The target was the anti-sigma factor antagonist from Sphingobacteriaceae.

Target sequence: MILRTHLLNNALIADIQLKEANLANAEQFKSELMSLINKGNKYVIVNFEQVIYVDSSFLGALVSALKLAMNNGGDIAVVGLNNDIRSLFQLVRLDKVFRIYTNTQEALTGA

Starting minibinder sequence: SNIKEKGERAIKELGLDAEYLKREKRKLFPGGLLTPEAFKKLRKIIRELAPNASEDAIDAIALYLVIMYQ

Here is the predicted structure of the unmutated complex.
């Protein structure tokens, strides 16, 4: 499993257990994350702190999950981005779409 | 955030063809690959169709297409 999860203050924290988040794992990531949302987790915090690389397939998977969360009246927040990944989010304007925080503690306070 | 409402409003206010834009988005993002190059091309198409649109309006439309119509 790619995601390690735990519940904290009505938010599900999903820790990505990958250094490289790419095409080889994007479909499994999407499947696991969307399953969590379909089980009723409206507010999910996706933690990238172990992730050093993300490609376009993984970004697409994350966007698919965001659409599902929003359709269910929820949201996805993102934490733990390194500078390279943050720059990639900005190039595709995902920084205007996702709530992005430095860490889970800041995400839980709702900034 | 109200991505759907912002995008639909921007398309309507700028007089753009929503179905044409959805077709162009599908061509640019095969398999849901969200590359910076494809996103830049989508923004360019929108800017060419609405040359006076603000960058915020262009981004609202592009993000609407990318997120809501995969």
């Amino acid at each position: 499993m790619i995601l390690r999860t735990h519940l904290l203050n009505n938010a599900l924290i999903a820790d990505i257990q990958l250094k490289e988040a790419n095409l080889a794992n994007a479909e499994q990531f999407k499947s696991e994350l969307m399953s969590l949302i379909n089980k009723g987790n409206k507010y999910v915090i996706v933690n990238f702190e172990q992730v050093i690389y993300v490609d376009s397939s993984f970004l697409g998977a994350l966007v698919s999950a965001l659409k599902l969360a929003m359709n269910n009246g929820g949201d996805i927040a993102v934490v733990g981005l390194n500078n390279d990944i943050r720059s990639l989010f900005q190039l595709v304007r995902l920084d205007k779409v996702f709530r992005i925080y430095t860490n889970t503690q800041e995400a839980l306070t709702g900034a | 955030s109200n991505i759907k409402e912002k995008g639909e409003r921007a398309i309507k206010e700028l007089g753009l063809d929503a179905e044409y834009l959805k077709r162009e988005k599908r061509k640019l993002f095969p398999g849901g690959l969200l590359t910076p190059e494809a996103f830049k091309k989508l923004r360019k198409i929108i800017r060419e169709l609405a040359p006076n649109a603000s960058e915020d309006a262009i981004d609202a439309i592009a993000l609407y297409l990318v997120i809501m119509y995969q």

All structures and binding effects described here were predicted by a model, and none was measured experimentally.

The first step, L34Y/F39Y, came out far behind the starting design in the prediction. In a binder loop, Leu34 had formed a backbone hydrogen bond with target Ser56 and nestled against Leu59, Val92 and Leu94. Tyr34 lost that bond, shifted toward target Gly60 and Val63, and hydrogen-bonded to the Val92 backbone. In binder helix 3, Tyr39 kept the phenylalanine's contact with target Arg93 but lost Val92. The larger, more polar side chains probably suited this hydrophobic patch poorly.

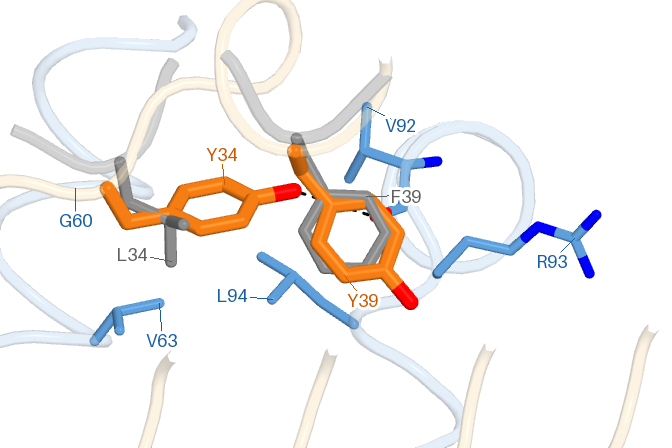
L34Y/F39Y near target Gly60, Val63, Val92, Arg93 and Leu94, with the old binder laid onto the new pose (old side chains gray, new orange, target residues blue). Here and below, any dashes link polar atoms that lie close in one sampled model; the text goes by what most predictions agree on, which may be fewer bonds.

D59R/I67V, in helix 4, also fell far behind, and the variant could not be placed reliably. Binder Asp59 had formed salt bridges with target Arg93 and Lys96, so arginine presumably turned attraction into repulsion. Valine also shortened the side chain that had reached target Val63 and Val97.

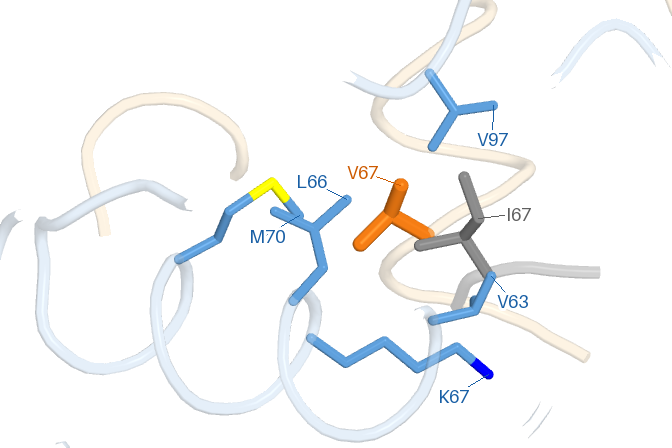
I67V beside target Val63, Leu66, Lys67, Met70 and Val97.

With T35S/Q70L, the prediction put the variant behind. In the binder loop, Ser35 only grazed target Ser56, where threonine had rested. At the binder's C-terminus, Leu70 reached target Val63 but gave up a hydrogen bond to Ser64. Binder Ile3 also left target Met70 and Val97, and these losses may have outweighed the new hydrophobic contact.

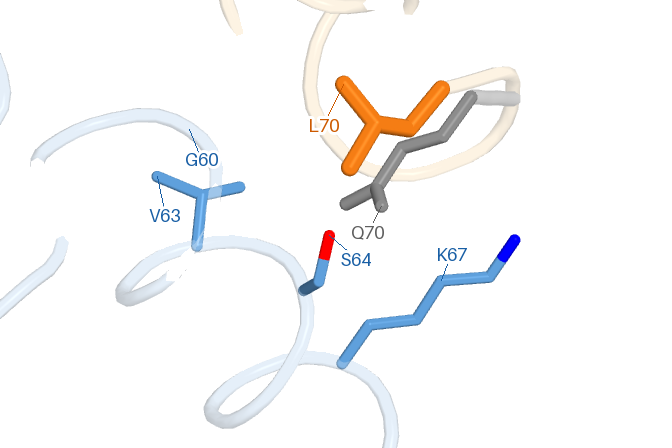
Q70L with target Gly60, Val63, Ser64 and Lys67.

L33A/M68F came out ahead and became the working design. In binder helix 4, Met68 had offered a backbone hydrogen bond to target Lys67, whereas Phe68 lay against Lys67 and Met70, and neighbouring binder Ile67 gained contact with that lysine. In the loop, Ala33 touched target Ser56 instead of Ser57. An aromatic ring suits the long nonpolar stretches of lysine and methionine, which may have offset small losses elsewhere, although either edit could have been responsible.

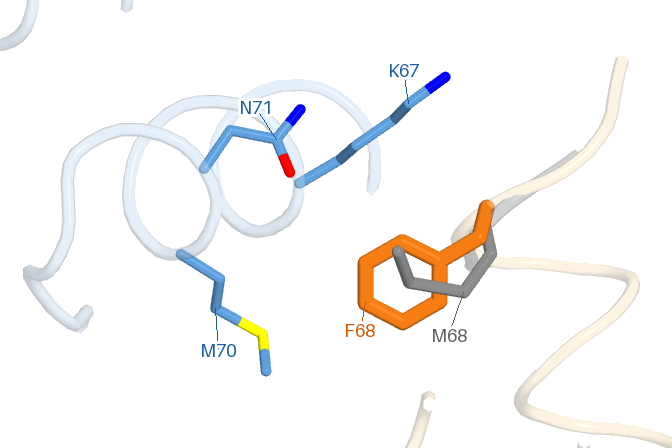
M68F next to target Lys67, Met70 and Asn71.

The T35K/L63V step finished far behind the new working design. In binder helix 4, Leu63 had spanned target Arg93 and Val97. The variant adopted a different pose, with Val63 against target Val92 and Arg93, and Lys35 only skimming target Leu91. Valine may have been too short to maintain the original seating.

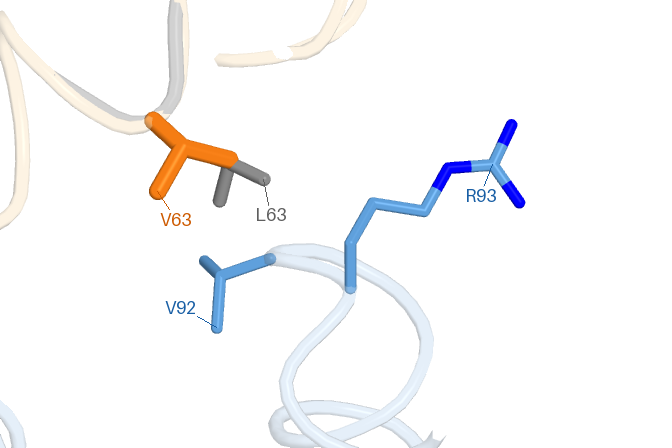
L63V near target Val92 and Arg93, with the old binder laid onto the new pose.

L63F/I67E likewise trailed by a wide margin. The pose changed, leaving binder Phe63 on target Val92 and binder Glu67 scarcely in reach of target Ser56. Ile67 had covered target Val63, Lys67 and Val97, a largely nonpolar surface where burying a carboxylate would probably be costly.

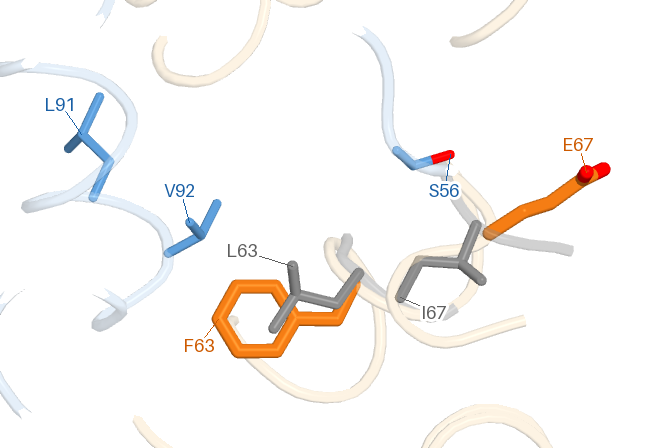
L63F/I67E near target Ser56, Leu91 and Val92, with the old binder laid onto the new pose.

K4R/T35S moved ahead in the prediction, and both edits were carried forward. In binder helix 1, Lys4 had made no lasting contact, whereas Arg4 hydrogen-bonded to target Asn71, plausibly through its longer reach and additional donors. Binder Ser35 again only brushed target Ser56 and Val92. The new bond was a possible explanation, but the edits were not tested separately.

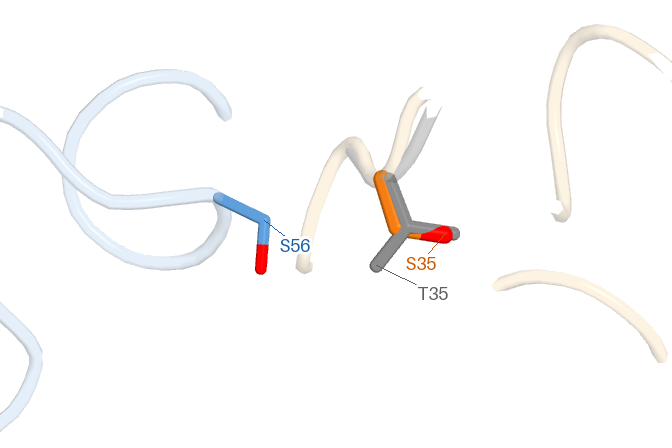
T35S beside target Ser56.

L34E/S35P ended far behind, with no dependable pose. Glutamate put a charge where binder Leu34 had met target Leu59, Val92 and Leu94. Proline may also have distorted the loop that presented a backbone hydrogen bond to target Ser56.

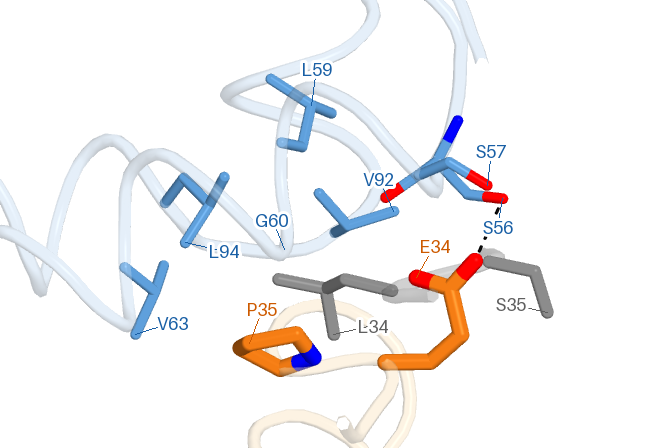
L34E/S35P with target Ser56, Leu59, Val92, Leu94 and nearby residues.

The prediction placed F39E/L63E far behind as well. Binder Glu39 still touched target Val92 and Arg93, while Glu63 retained only target Val97. Binder Asp56 and Asp59 both lost their salt bridges to target Lys96. Despite its positive charges, this region appeared to need nonpolar partners at these positions.

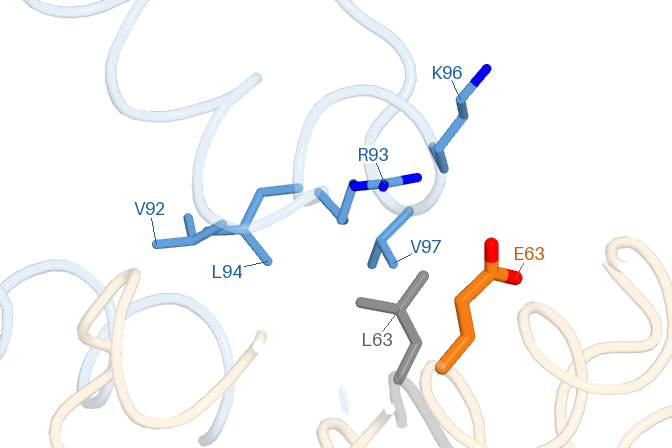
L63E among target Val92, Arg93, Leu94, Lys96 and Val97.

L34V/L63Q lagged far behind the working design. Binder Val34 preserved the backbone bond to target Ser56 but no longer reached Leu94, and binder Gln63 lost target Arg93. The salt bridge from binder Asp56 to target Lys96 also disappeared. Shortening one leucine and making the other polar seemed to loosen the wider interface.

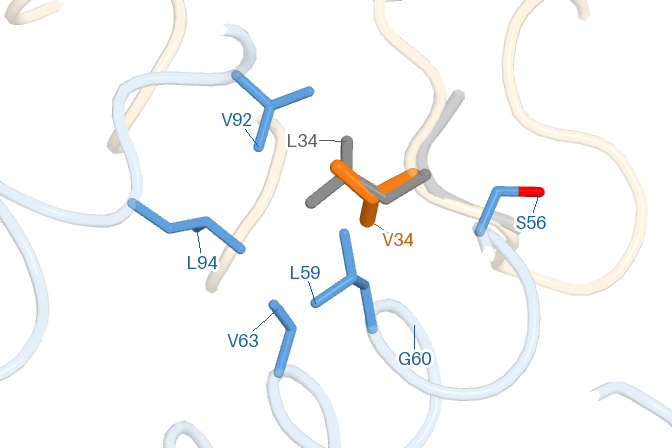
L34V with target Ser56, Leu59, Val92, Leu94 and their neighbours.

R4K/Q70L came out about level, and the working design was retained. Restoring binder Lys4 removed the hydrogen bond to target Asn71, while position 70 had no persistent contact as either glutamine or leucine. Unless the edits offset each other, that bond contributed little.

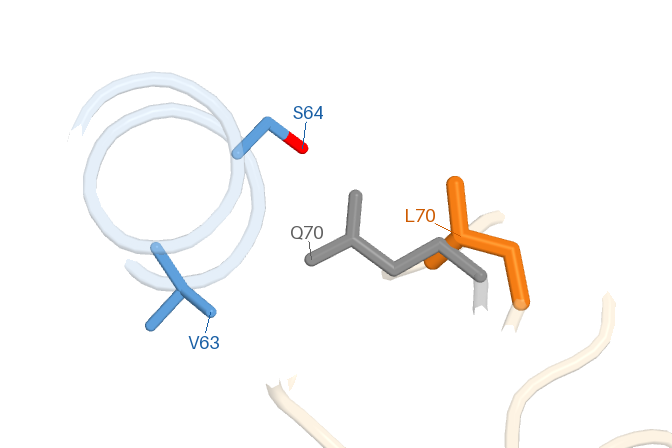
Q70L near target Val63 and Ser64.

K44R/Q70T fell behind in the prediction. Neither binder position 44, in helix 3, nor the terminal residue engaged the target steadily before or after, so the contacts did not explain the result.

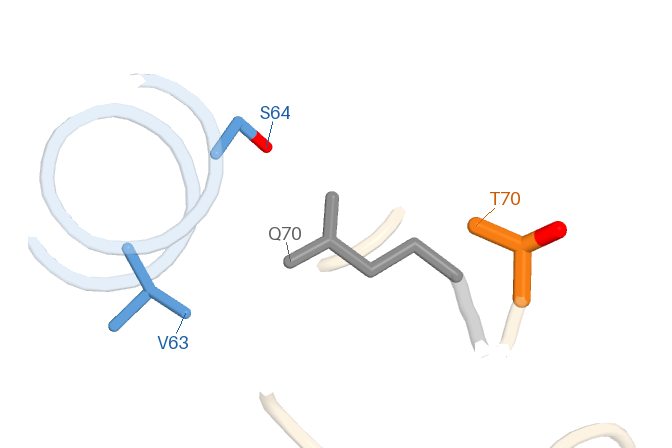
Q70T near target Val63 and Ser64.

P36K/L63E left the variant far behind and without a trustworthy pose. In binder helix 3, Pro36 had sat against target Leu88, Leu91 and Val92, while Leu63 had covered target Arg93 and Val97. Both edits introduced charge at largely hydrophobic contacts, and either could have disrupted them.

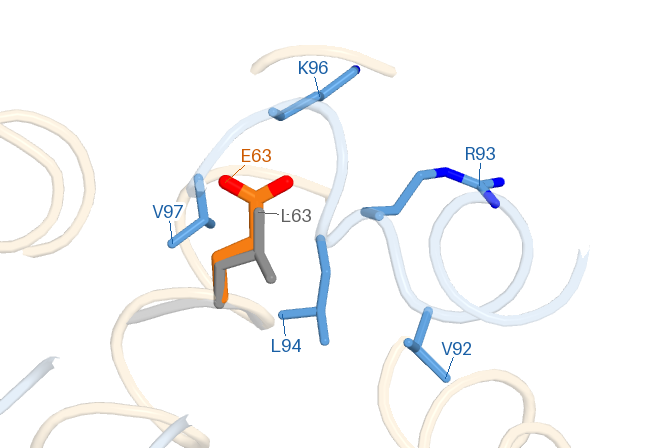
L63E near target Val92, Arg93, Leu94, Lys96 and Val97, with the variant laid onto the earlier design's pose.

K25V/K40M came out ahead and joined the working design. Neither binder lysine had contacted the target consistently. Val25, in helix 2, still did not, and Met40, in helix 3, made only glancing contact with target Leu91. Methionine may have extended the hydrophobic rim slightly, but the contacts offered little explanation for the gain.

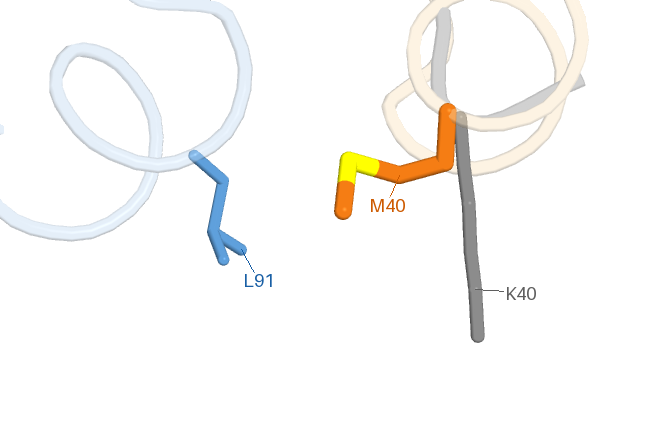
K40M beside target Leu91.

L34W/L63K dropped far behind, and its placement was uncertain. Tryptophan was probably too bulky for the space binder Leu34 occupied against target Val92 and Leu94. Lysine at binder position 63 would also have brought positive charge close to target Arg93.

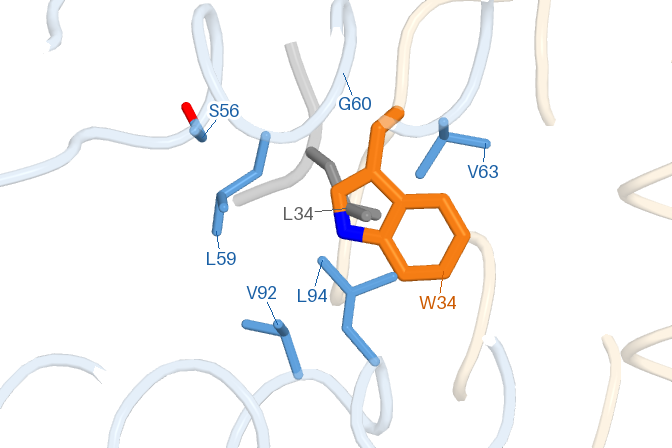
L34W with target Ser56, Leu59, Val92, Leu94 and surrounding residues.

For L34V/D56Q, the predicted outcome was again far behind. Binder Val34 kept its backbone bond to target Ser56 but lost Leu94, as it had before. In binder helix 4, neutral Gln56 could not replace the salt bridge to target Lys96. Either loss may have mattered.

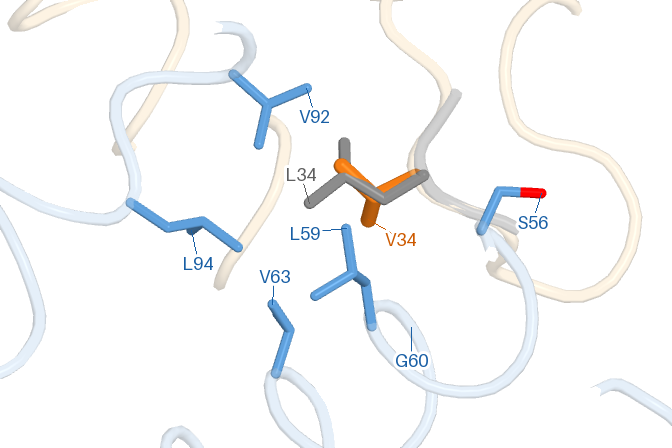
L34V near target Ser56, Leu59, Gly60, Val63, Val92 and Leu94.

R43M/I67F came out far behind in the prediction. In binder helix 3, Met43 replaced a positive charge near target Arg93 with a packing contact, but binder Arg47 then approached that same residue. Binder Phe67 added contact with target Leu66 and a backbone bond to Lys67, while binder Phe68 lost its hold on that lysine and Arg4 lost target Asn71. The larger ring may have gained its contacts by displacing its neighbour.

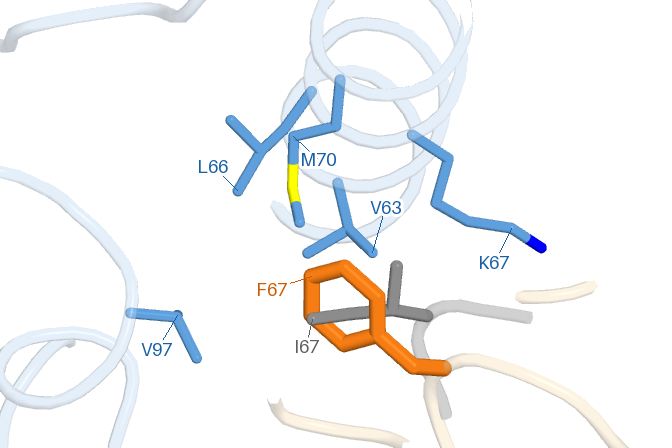
I67F among target Val63, Leu66, Lys67, Met70 and Val97.

The best design overall carried K4R/K25V/L33A/T35S/K40M/M68F and came out far ahead of the start, with a confidently predicted interface.

Final sequence: SNIREKGERAIKELGLDAEYLKREVRKLFPGGALSPEAFMKLRKIIRELAPNASEDAIDAIALYLVIFYQ

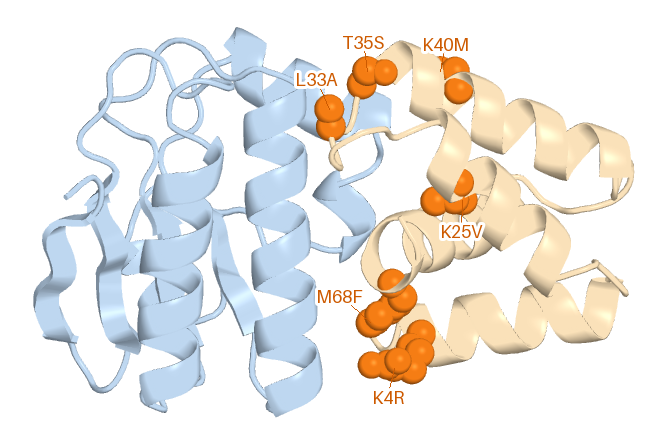
The whole final complex, with the target pale blue, the binder pale orange and side chains that differ from the start as orange spheres.

The predictions favored closely fitted hydrophobic side chains bordered by acidic ones, although the paired edits left individual contributions uncertain. Binder Leu34 fitted against target Val92 and Leu94 while its backbone bonded to Ser56. Binder Pro36 and Phe39 covered the target patch from Leu88 to Arg93, and binder Leu63 and Ile67 supplied medium-sized aliphatic groups around target Val97. Aspartates at binder positions 56 and 59 complemented target Lys96, the latter also pairing with Arg93, and an aromatic residue at position 68 accompanied a gain beside target Lys67 and Met70. The predictions disfavored variants that charged the hydrophobic positions, enlarged or shortened binder residues 34, 63 or 67, or removed either aspartate.